A binder for this site has to cover small nonpolar patches while satisfying the charged and polar groups between them. The target, an HTH arsR-type domain-containing protein, presents valines, a proline and a tryptophan among arginines, lysines, histidines and serines. The binder is a 90-residue minibinder. All structures and outcomes here come from computation, not experiment.

Target sequence: MSNQDRLPDVADEACCTPLVQEPLSVDATVELARMFKAMGDPVRLRLLSLVASHAGGEACVCDISGSFDLSQPTISHHLKVLRQAGLLDCERRGTWVYYWVIPAALQQLSSILSSADPTADTLVIA

Starting binder sequence: SELLRRAFYYFMAIQMDQVFEIIELEGNGKSVEELSEDIKQLFADLDRDFKEAGRDLARAKSEEEVRRIFERYERKVLERARRFYRRRNQ

In silico complex, binder last:
Amino acid sequence: MSNQDRLPDVADEACCTPLVQEPLSVDATVELARMFKAMGDPVRLRLLSLVASHAGGEACVCDISGSFDLSQPTISHHLKVLRQAGLLDCERRGTWVYYWVIPAALQQLSSILSSADPTADTLVIA
Amino acid sequence: SELLRRAFYYFMAIQMDQVFEIIELEGNGKSVEELSEDIKQLFADLDRDFKEAGRDLARAKSEEEVRRIFERYERKVLERARRFYRRRNQ
């Protein structure tokens, strides 16, 4: 996790370490806000976690559907919301549709939620 | 039987994409509770069709019967979506 609970005294400017290196750009803010809106639902957060936890980082729609006590149209709606927000992608492979979490989205989320500890891989989608 | 189950889930996913296009459903980050009551009812009806077809497939005894079940499911789903669209646009 982050070491962000140890804040420097900002009155000592030359040695102070901010919690993040620089503020988000306008474009990054818009993109991340879309992702946070999509994740701001308990079911969609569980879907992301399920997909991310599958072996190989990919889950077929049948496995996703089997893990929830929800109607199929409801699951399809949530998956559509996550795809349109740039959090999931999918591909048809023969008679299956597979979903995975988009790596660039993971990196963006990790970069704003973690400290400057590159060894931690501190973003957890759970 | 497991292969047939997987194929039917794939077929359902295709039909749901078509349903969403027909009814012009936008994915705006809404939870299911935020969807209108007519969309919630449509989803309940579609789920019933999916489960009925799944039960029929479990009892199917020939490839021809399987094909007929898939075709009937497809017709039901798309007919519901088109009827829903027409009701909203009257």

The binder meets the target with its first two helices and the loop between them. Each variant is made from, and compared with, the best design so far, called the incumbent.

The binder's Leu46, in helix 2, only grazes the target's Pro73. Does the Leu46 to Ser variant retain less affinity than the incumbent? Yes, it is predicted to retain less, and the starting design stays. No reliable bound arrangement emerges. With so little target contact to lose, the leucine may matter for supporting the binder's own fold.

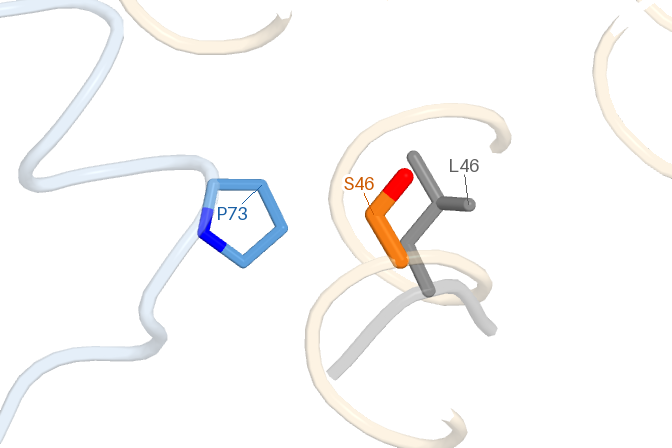
Leu46 to Ser overlaid on the earlier pose near target Pro73, with the old side chain gray, the new one orange and the target blue. Each close-up shows one of several predicted models, with close polar atoms joined by dashes; a bond that most other predictions lack is treated as absent in the text.

Gly27 in the binder's loop brushes target Val81, while Asp47 in helix 2 rests against target Ser71 and Pro73 and hydrogen-bonds to the Gln72 backbone. If Gly27 to Gln and Asp47 to Leu went in, would the complex be more or less stable? Less stable, by prediction, with the binder's placement uncertain. Leucine's side chain cannot make that hydrogen bond, though either substitution could be responsible.

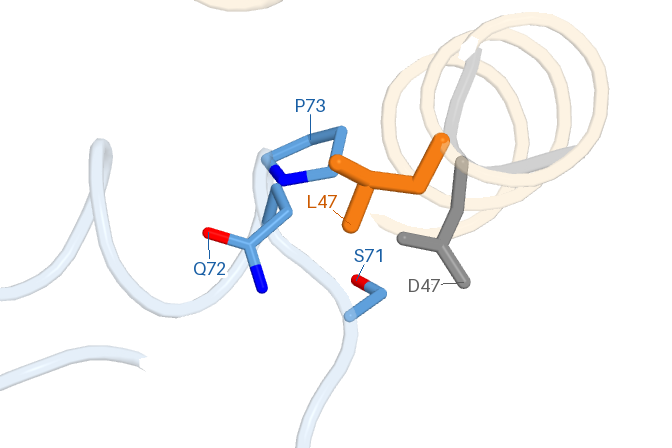
Asp47 to Leu, laid onto the earlier pose beside target Ser71, Gln72 and Pro73.

Phe20 in binder helix 1 lies across target Ser76, His77 and Lys80, and Phe50 in helix 2 meets target Gln72. Do Phe20 to Asn and Phe50 to Val improve affinity? No, predicted affinity drops. The new contacts cannot be assigned, but replacing two broad rings with smaller groups probably leaves target surface uncovered.

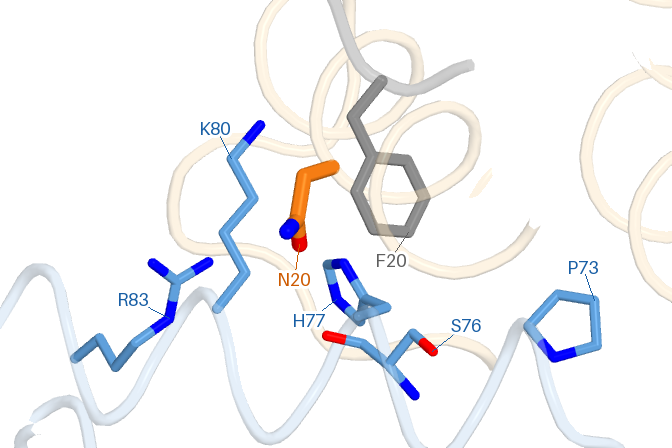
Phe20 to Asn on the earlier pose, with target Pro73, Ser76, His77, Lys80 and Arg83.

Tyr10 in binder helix 1 sits against target Arg92 and Val97, and the binder's Asp47 holds target Ser71 through Pro73. Tighter or looser binding after Tyr10 to Ile and Asp47 to Ser? Looser, as modelled, and without a dependable pose. Both replacements are shorter and may fail to reach their partners.

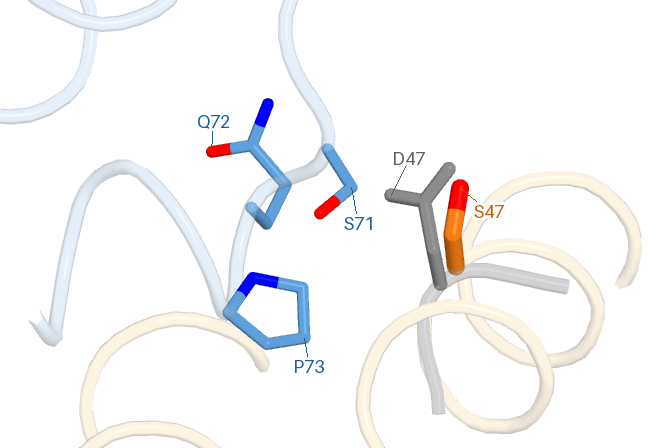
Asp47 to Ser, superimposed on the earlier pose by target Ser71, Gln72 and Pro73.

In binder helix 1, Arg6 leans on target Trp96, and Tyr9 covers target Val61, Cys62 and Ser65. Does the variant with Arg6 to Met and Tyr9 to Trp bind more tightly or more loosely than the incumbent? More loosely, the prediction says. Its position on the target is unresolved, so the lost charge and the bulkier ring are only possible causes.

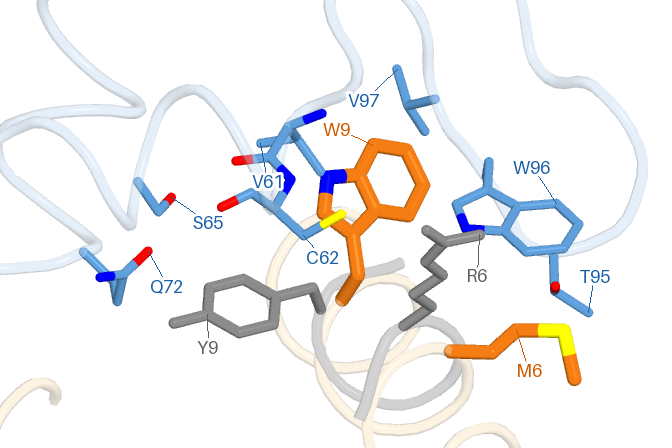
Arg6 to Met and Tyr9 to Trp on the earlier pose, near target Val61, Cys62, Ser65 and Trp96.

On the same helix, Arg5 just reaches target Cys62, while Met16 nestles against target Pro73 and Ser76. What is the verdict on Arg5 to Ile with Met16 to Asn? Unfavourable; computed binding goes down, and the starting design remains the incumbent. No trustworthy pose results, but short, polar asparagine seems a poor replacement for methionine against a proline ring.

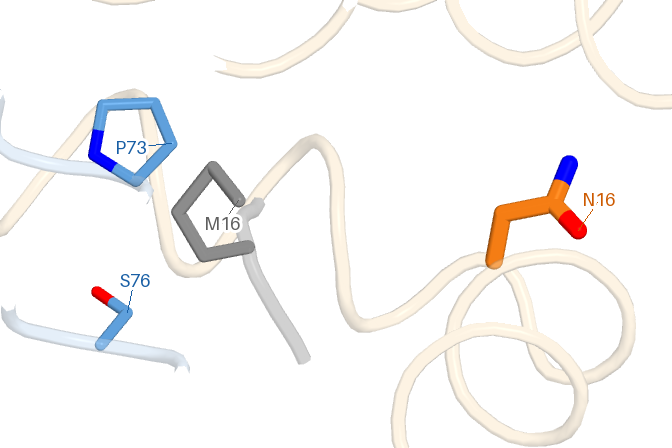
Met16 to Asn, overlaid on the earlier pose with target Pro73 and Ser76.

The binder's Gly27 has no side chain and only a glancing contact with target Val81. Does the Gly27 to Pro variant retain less affinity than the incumbent? No, it is predicted to hold far more, and it becomes the incumbent. Proline fits against target Lys80, Val81 and Gln84. The backbone of binder Asn28 gains a hydrogen bond to target Lys37, and binder Phe50 reaches target Pro73, although binder Asp47 loses its bond to target Gln72. The ring probably both fills a nonpolar patch and steadies the loop in a useful shape.

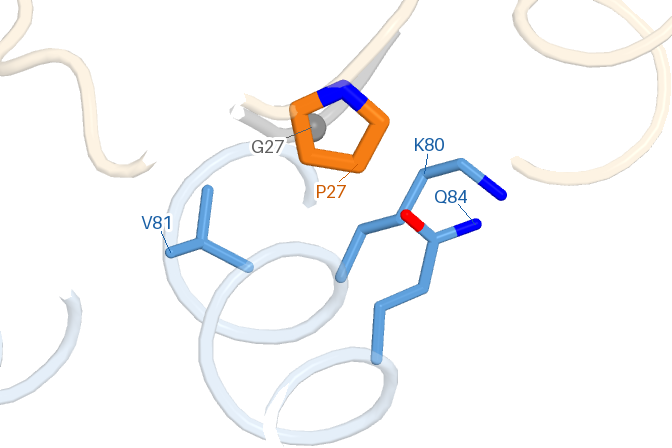
Gly27 to Pro with target Lys80, Val81 and Gln84.

Gly54, in binder helix 2, makes no lasting contact with the target. Would Gly54 to Asp leave the complex more or less stable? Much less stable, by computation. The aspartate finds no steady partner either, yet the binder loses the new Asn28 and Phe50 contacts and regains the Asp47 hydrogen bond. Direct contacts do not explain this; a charged side chain may disturb the binder's internal packing and shift the interface.

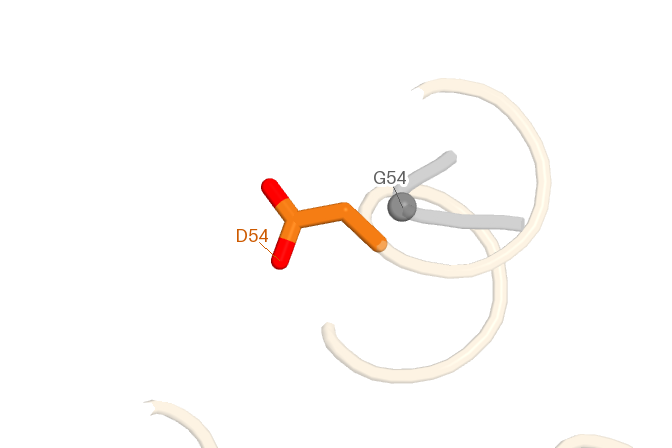
Gly54 to Asp, with no target residue near enough to draw.

The binder's loop residue Leu25 skims target His77 and Lys80, and its Phe50 lies on target Gln72 and Pro73. Could you tell whether Leu25 to Tyr with Phe50 to Tyr improves affinity? Yes, predicted affinity improves, and both are carried forward. Tyr25 hydrogen-bonds to target His77 and presses against Lys80, while Tyr50 keeps the old partners. Binder Arg6 gains contact with target Cys62, and binder Asp17 loses its salt bridge to target Arg83. The contacts point to Tyr25, but the two substitutions are not separated.

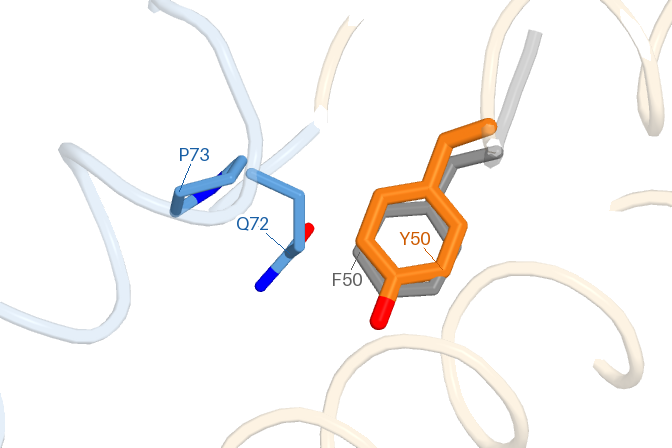
Phe50 to Tyr beside target Gln72 and Pro73.

Leu35 in the binder's loop touches target His77, and binder Asp47 now rests on target Ser71. Is binding tighter or looser after Leu35 to Ser and Asp47 to Ile? Far looser, as modelled, with no credible placement. Serine probably gives up nonpolar cover of the histidine, and branched isoleucine may sit badly beside the polar Ser71.

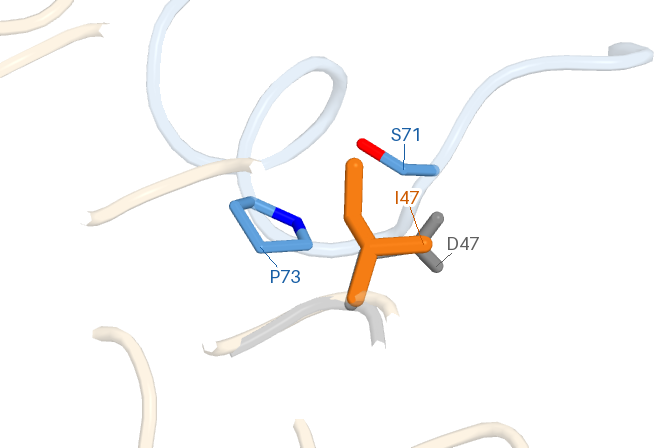
Asp47 to Ile, laid onto the earlier pose near target Ser71 and Pro73.

The binder's Met16 contacts target Pro73 and Ser76, and its loop residue Gly29 bonds through the backbone to target Arg44. With Met16 to His and Gly29 to Asp, does it bind more tightly or more loosely? Much more loosely, according to the prediction, and the bound geometry is uncertain. Histidine is less pliable than methionine, and aspartate may resist a turn that glycine allows.

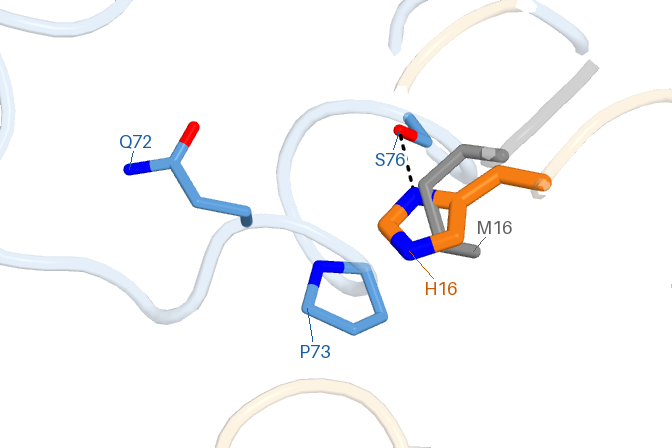
Met16 to His with target Gln72, Pro73 and Ser76.

In the binder's loop, Ser31 lightly touches target Asp41, Arg44 and His77, and Leu35 lies against that same histidine. What verdict would you give Ser31 to Asn with Leu35 to Ser? Unfavourable; computed binding goes down sharply. Asn31 hydrogen-bonds to target Asp41 and Arg44, and binder Glu26 to target Gln84. However, Ser35 has no steady contact, and binder Lys30 loses its backbone bond to target Arg44. New hydrogen bonds must compete with water, and here they apparently cannot repay those losses.

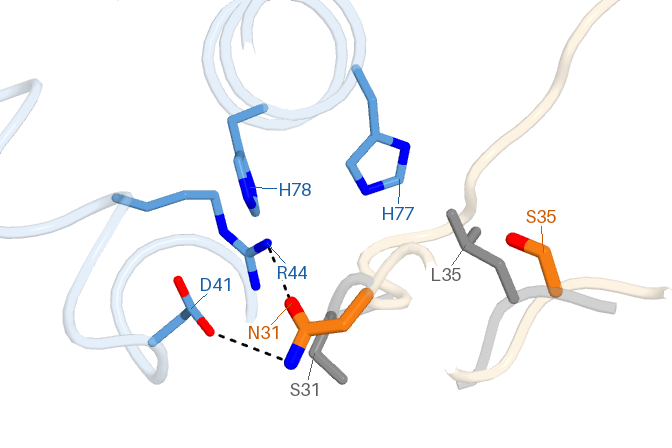
Ser31 to Asn and Leu35 to Ser among target Asp41, Arg44, His77 and His78.

The incumbent's Tyr10 contacts target Arg92, Thr95, Trp96 and Val97, and hydrogen-bonds to Arg92 and the Gly94 backbone. Does the Tyr10 to Phe variant retain less affinity? No, it is expected to retain about the same, so tyrosine stays. Phenylalanine keeps the packing without the hydrogen bonds, suggesting that the hydroxyl adds little overall.

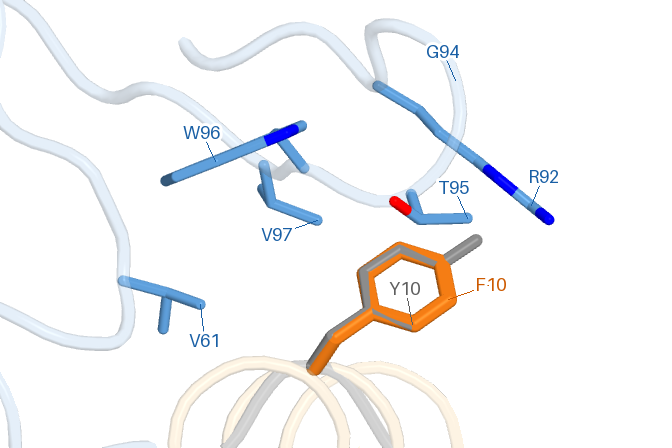
Tyr10 to Phe with target Val61, Arg92 and Gly94 through Val97.

The binder's Pro27 sits against target Lys80, Val81 and Gln84. If Pro27 to Asn went in, would the complex be more or less stable? Far less stable, by prediction, and no convincing pose is found. Asparagine is more polar and more flexible, so the loss fits a need for proline's packing, its rigidity or both.

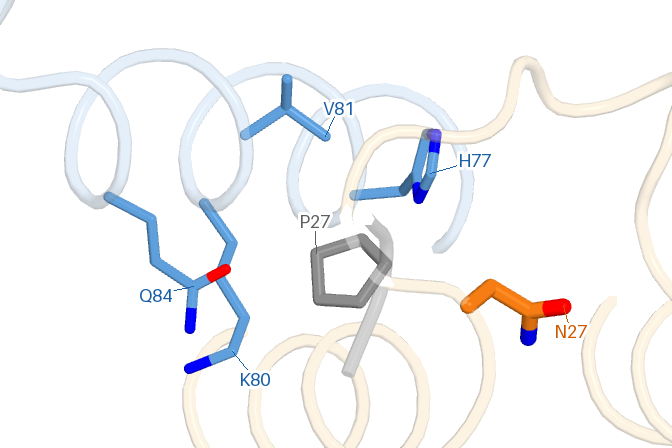
Pro27 to Asn on the earlier pose, by target His77, Lys80, Val81 and Gln84.

Lys30, in the binder's loop, hydrogen-bonds through its backbone to target Arg44 and His77. Does Lys30 to Leu improve affinity? No, predicted affinity is about steady, and lysine is kept. Leucine makes the same bonds, presumably because they depend on the path of the main chain more than on this side chain.

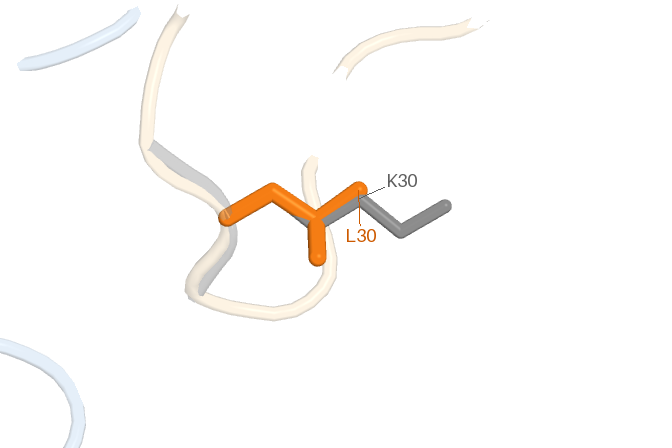
Lys30 to Leu, with no target residue within drawing range.

The ring of binder Tyr10 lies among target Arg92, Thr95, Trp96 and Val97. Tighter or looser binding after Tyr10 to Trp? Neither, really, as modelled, and the incumbent stands. Tryptophan keeps the bond to the target's Gly94 backbone and touches Thr95 and Trp96, but leaves Arg92 and Val97. Extra aromatic bulk seems to bring no net benefit.

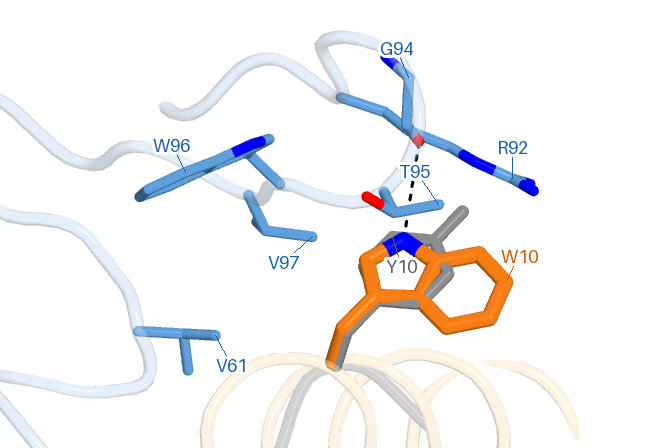
Tyr10 to Trp near target Val61, Arg92 and Gly94 through Val97.

Binder Tyr10 also offers its hydroxyl to target Arg92 and Gly94. Does the Tyr10 to Lys variant bind more tightly or more loosely than the incumbent? Neither; it is predicted to bind about as well and is not adopted. Lysine bonds to the target's Gly94 backbone and touches Thr95, while binder Tyr50 slips off target Gln72. A ring at position 10 appears dispensable.

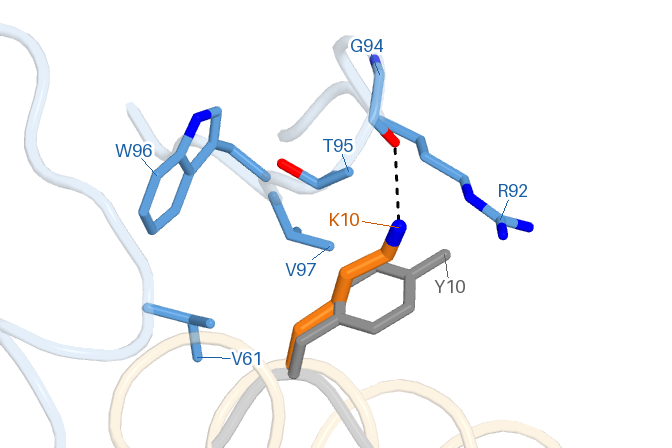
Tyr10 to Lys beside target Val61, Arg92 and Gly94 through Val97.

The binder's Tyr10 contacts target Arg92 and Gly94 through Val97, and its Tyr50 covers target Gln72 and Pro73. How would you judge Tyr10 to Asn with Tyr50 to Phe? Favourable; computed binding goes up, and this variant becomes the incumbent. Asn10 tucks against target Val61 and Trp96 and hydrogen-bonds to the Val97 backbone, while Phe50 keeps the same partners. Binder Arg6 gains a salt bridge to target Asp63, and binder Leu3 and Tyr9 reach target Trp96 and Gly66, respectively. A short polar residue may let helix 1 settle closer, though the restored Phe50 could also contribute.

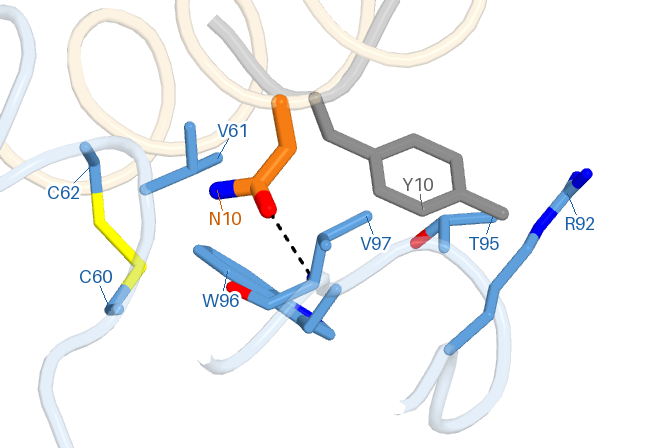
Tyr10 to Asn with target Cys60 through Cys62, Arg92 and Thr95 through Val97.

Ala7, in binder helix 1, scarcely reaches target Trp96. Does the Ala7 to Gln variant retain less affinity than the incumbent? No, it is predicted to retain about the same, and alanine stays. Glutamine does lie against Trp96, but the cost of restraining a flexible polar side chain may cancel the gain.

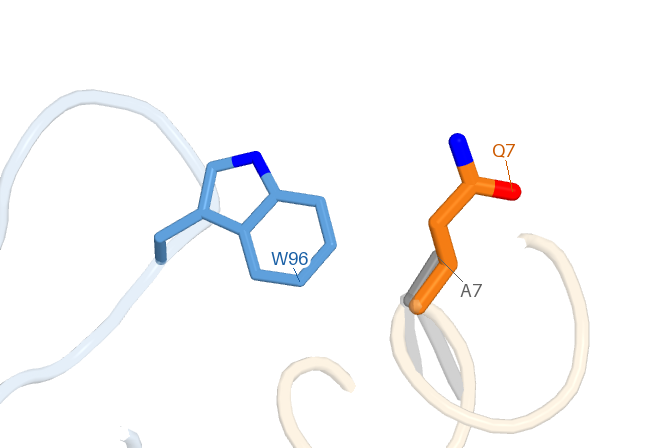
Ala7 to Gln next to target Trp96.

The best design overall carries Tyr10 to Asn, Leu25 to Tyr and Gly27 to Pro, with position 50 back at phenylalanine. It is predicted to bind far better than the start, and its interface is modelled with confidence.

Final binder sequence: SELLRRAFYNFMAIQMDQVFEIIEYEPNGKSVEELSEDIKQLFADLDRDFKEAGRDLARAKSEEEVRRIFERYERKVLERARRFYRRRNQ

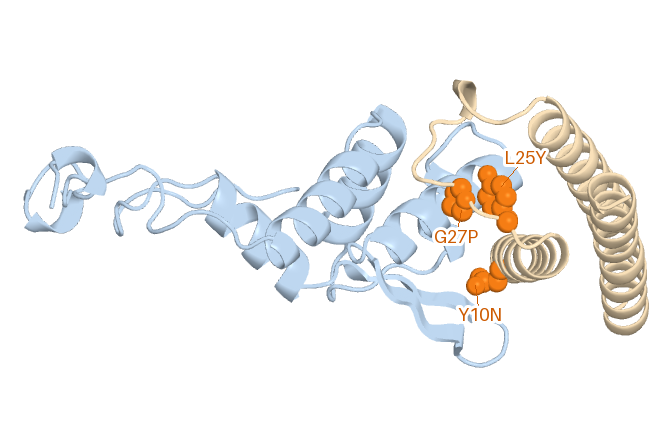
The whole final complex, with the target pale blue, the binder pale orange and the side chains that differ from the start as orange spheres.

The predictions favour, most clearly, proline at binder position 27, against target Lys80, Val81 and Gln84. Beside it, the binder's backbone from 28 to 30 bonds to target Lys37, Arg44 and His77, and position 30 accepts lysine or leucine. Target His77 is surrounded by the binder's aromatic and nonpolar Phe20, Tyr25, Leu35 and Phe43, with Tyr25 adding a hydrogen bond, although none of these is tested alone.

Along binder helix 1, the favoured arrangement has Arg6 paired with target Asp63, Tyr9 over target Cys62 and Ser65, and a flexible, nonpolar Met16 at target Pro73. Position 10 tolerates several side chains, and the best design uses a small polar one that reaches the target's Val97 backbone. In helix 2, the predictions favour keeping Asp47 and an aromatic ring at 50, again on evidence from paired substitutions.

They argue against trading the binder's nonpolar residues at 16, 20, 35 or 46 for small polar ones, placing aspartate at 54, or counting on added hydrogen bonds to make up for lost packing.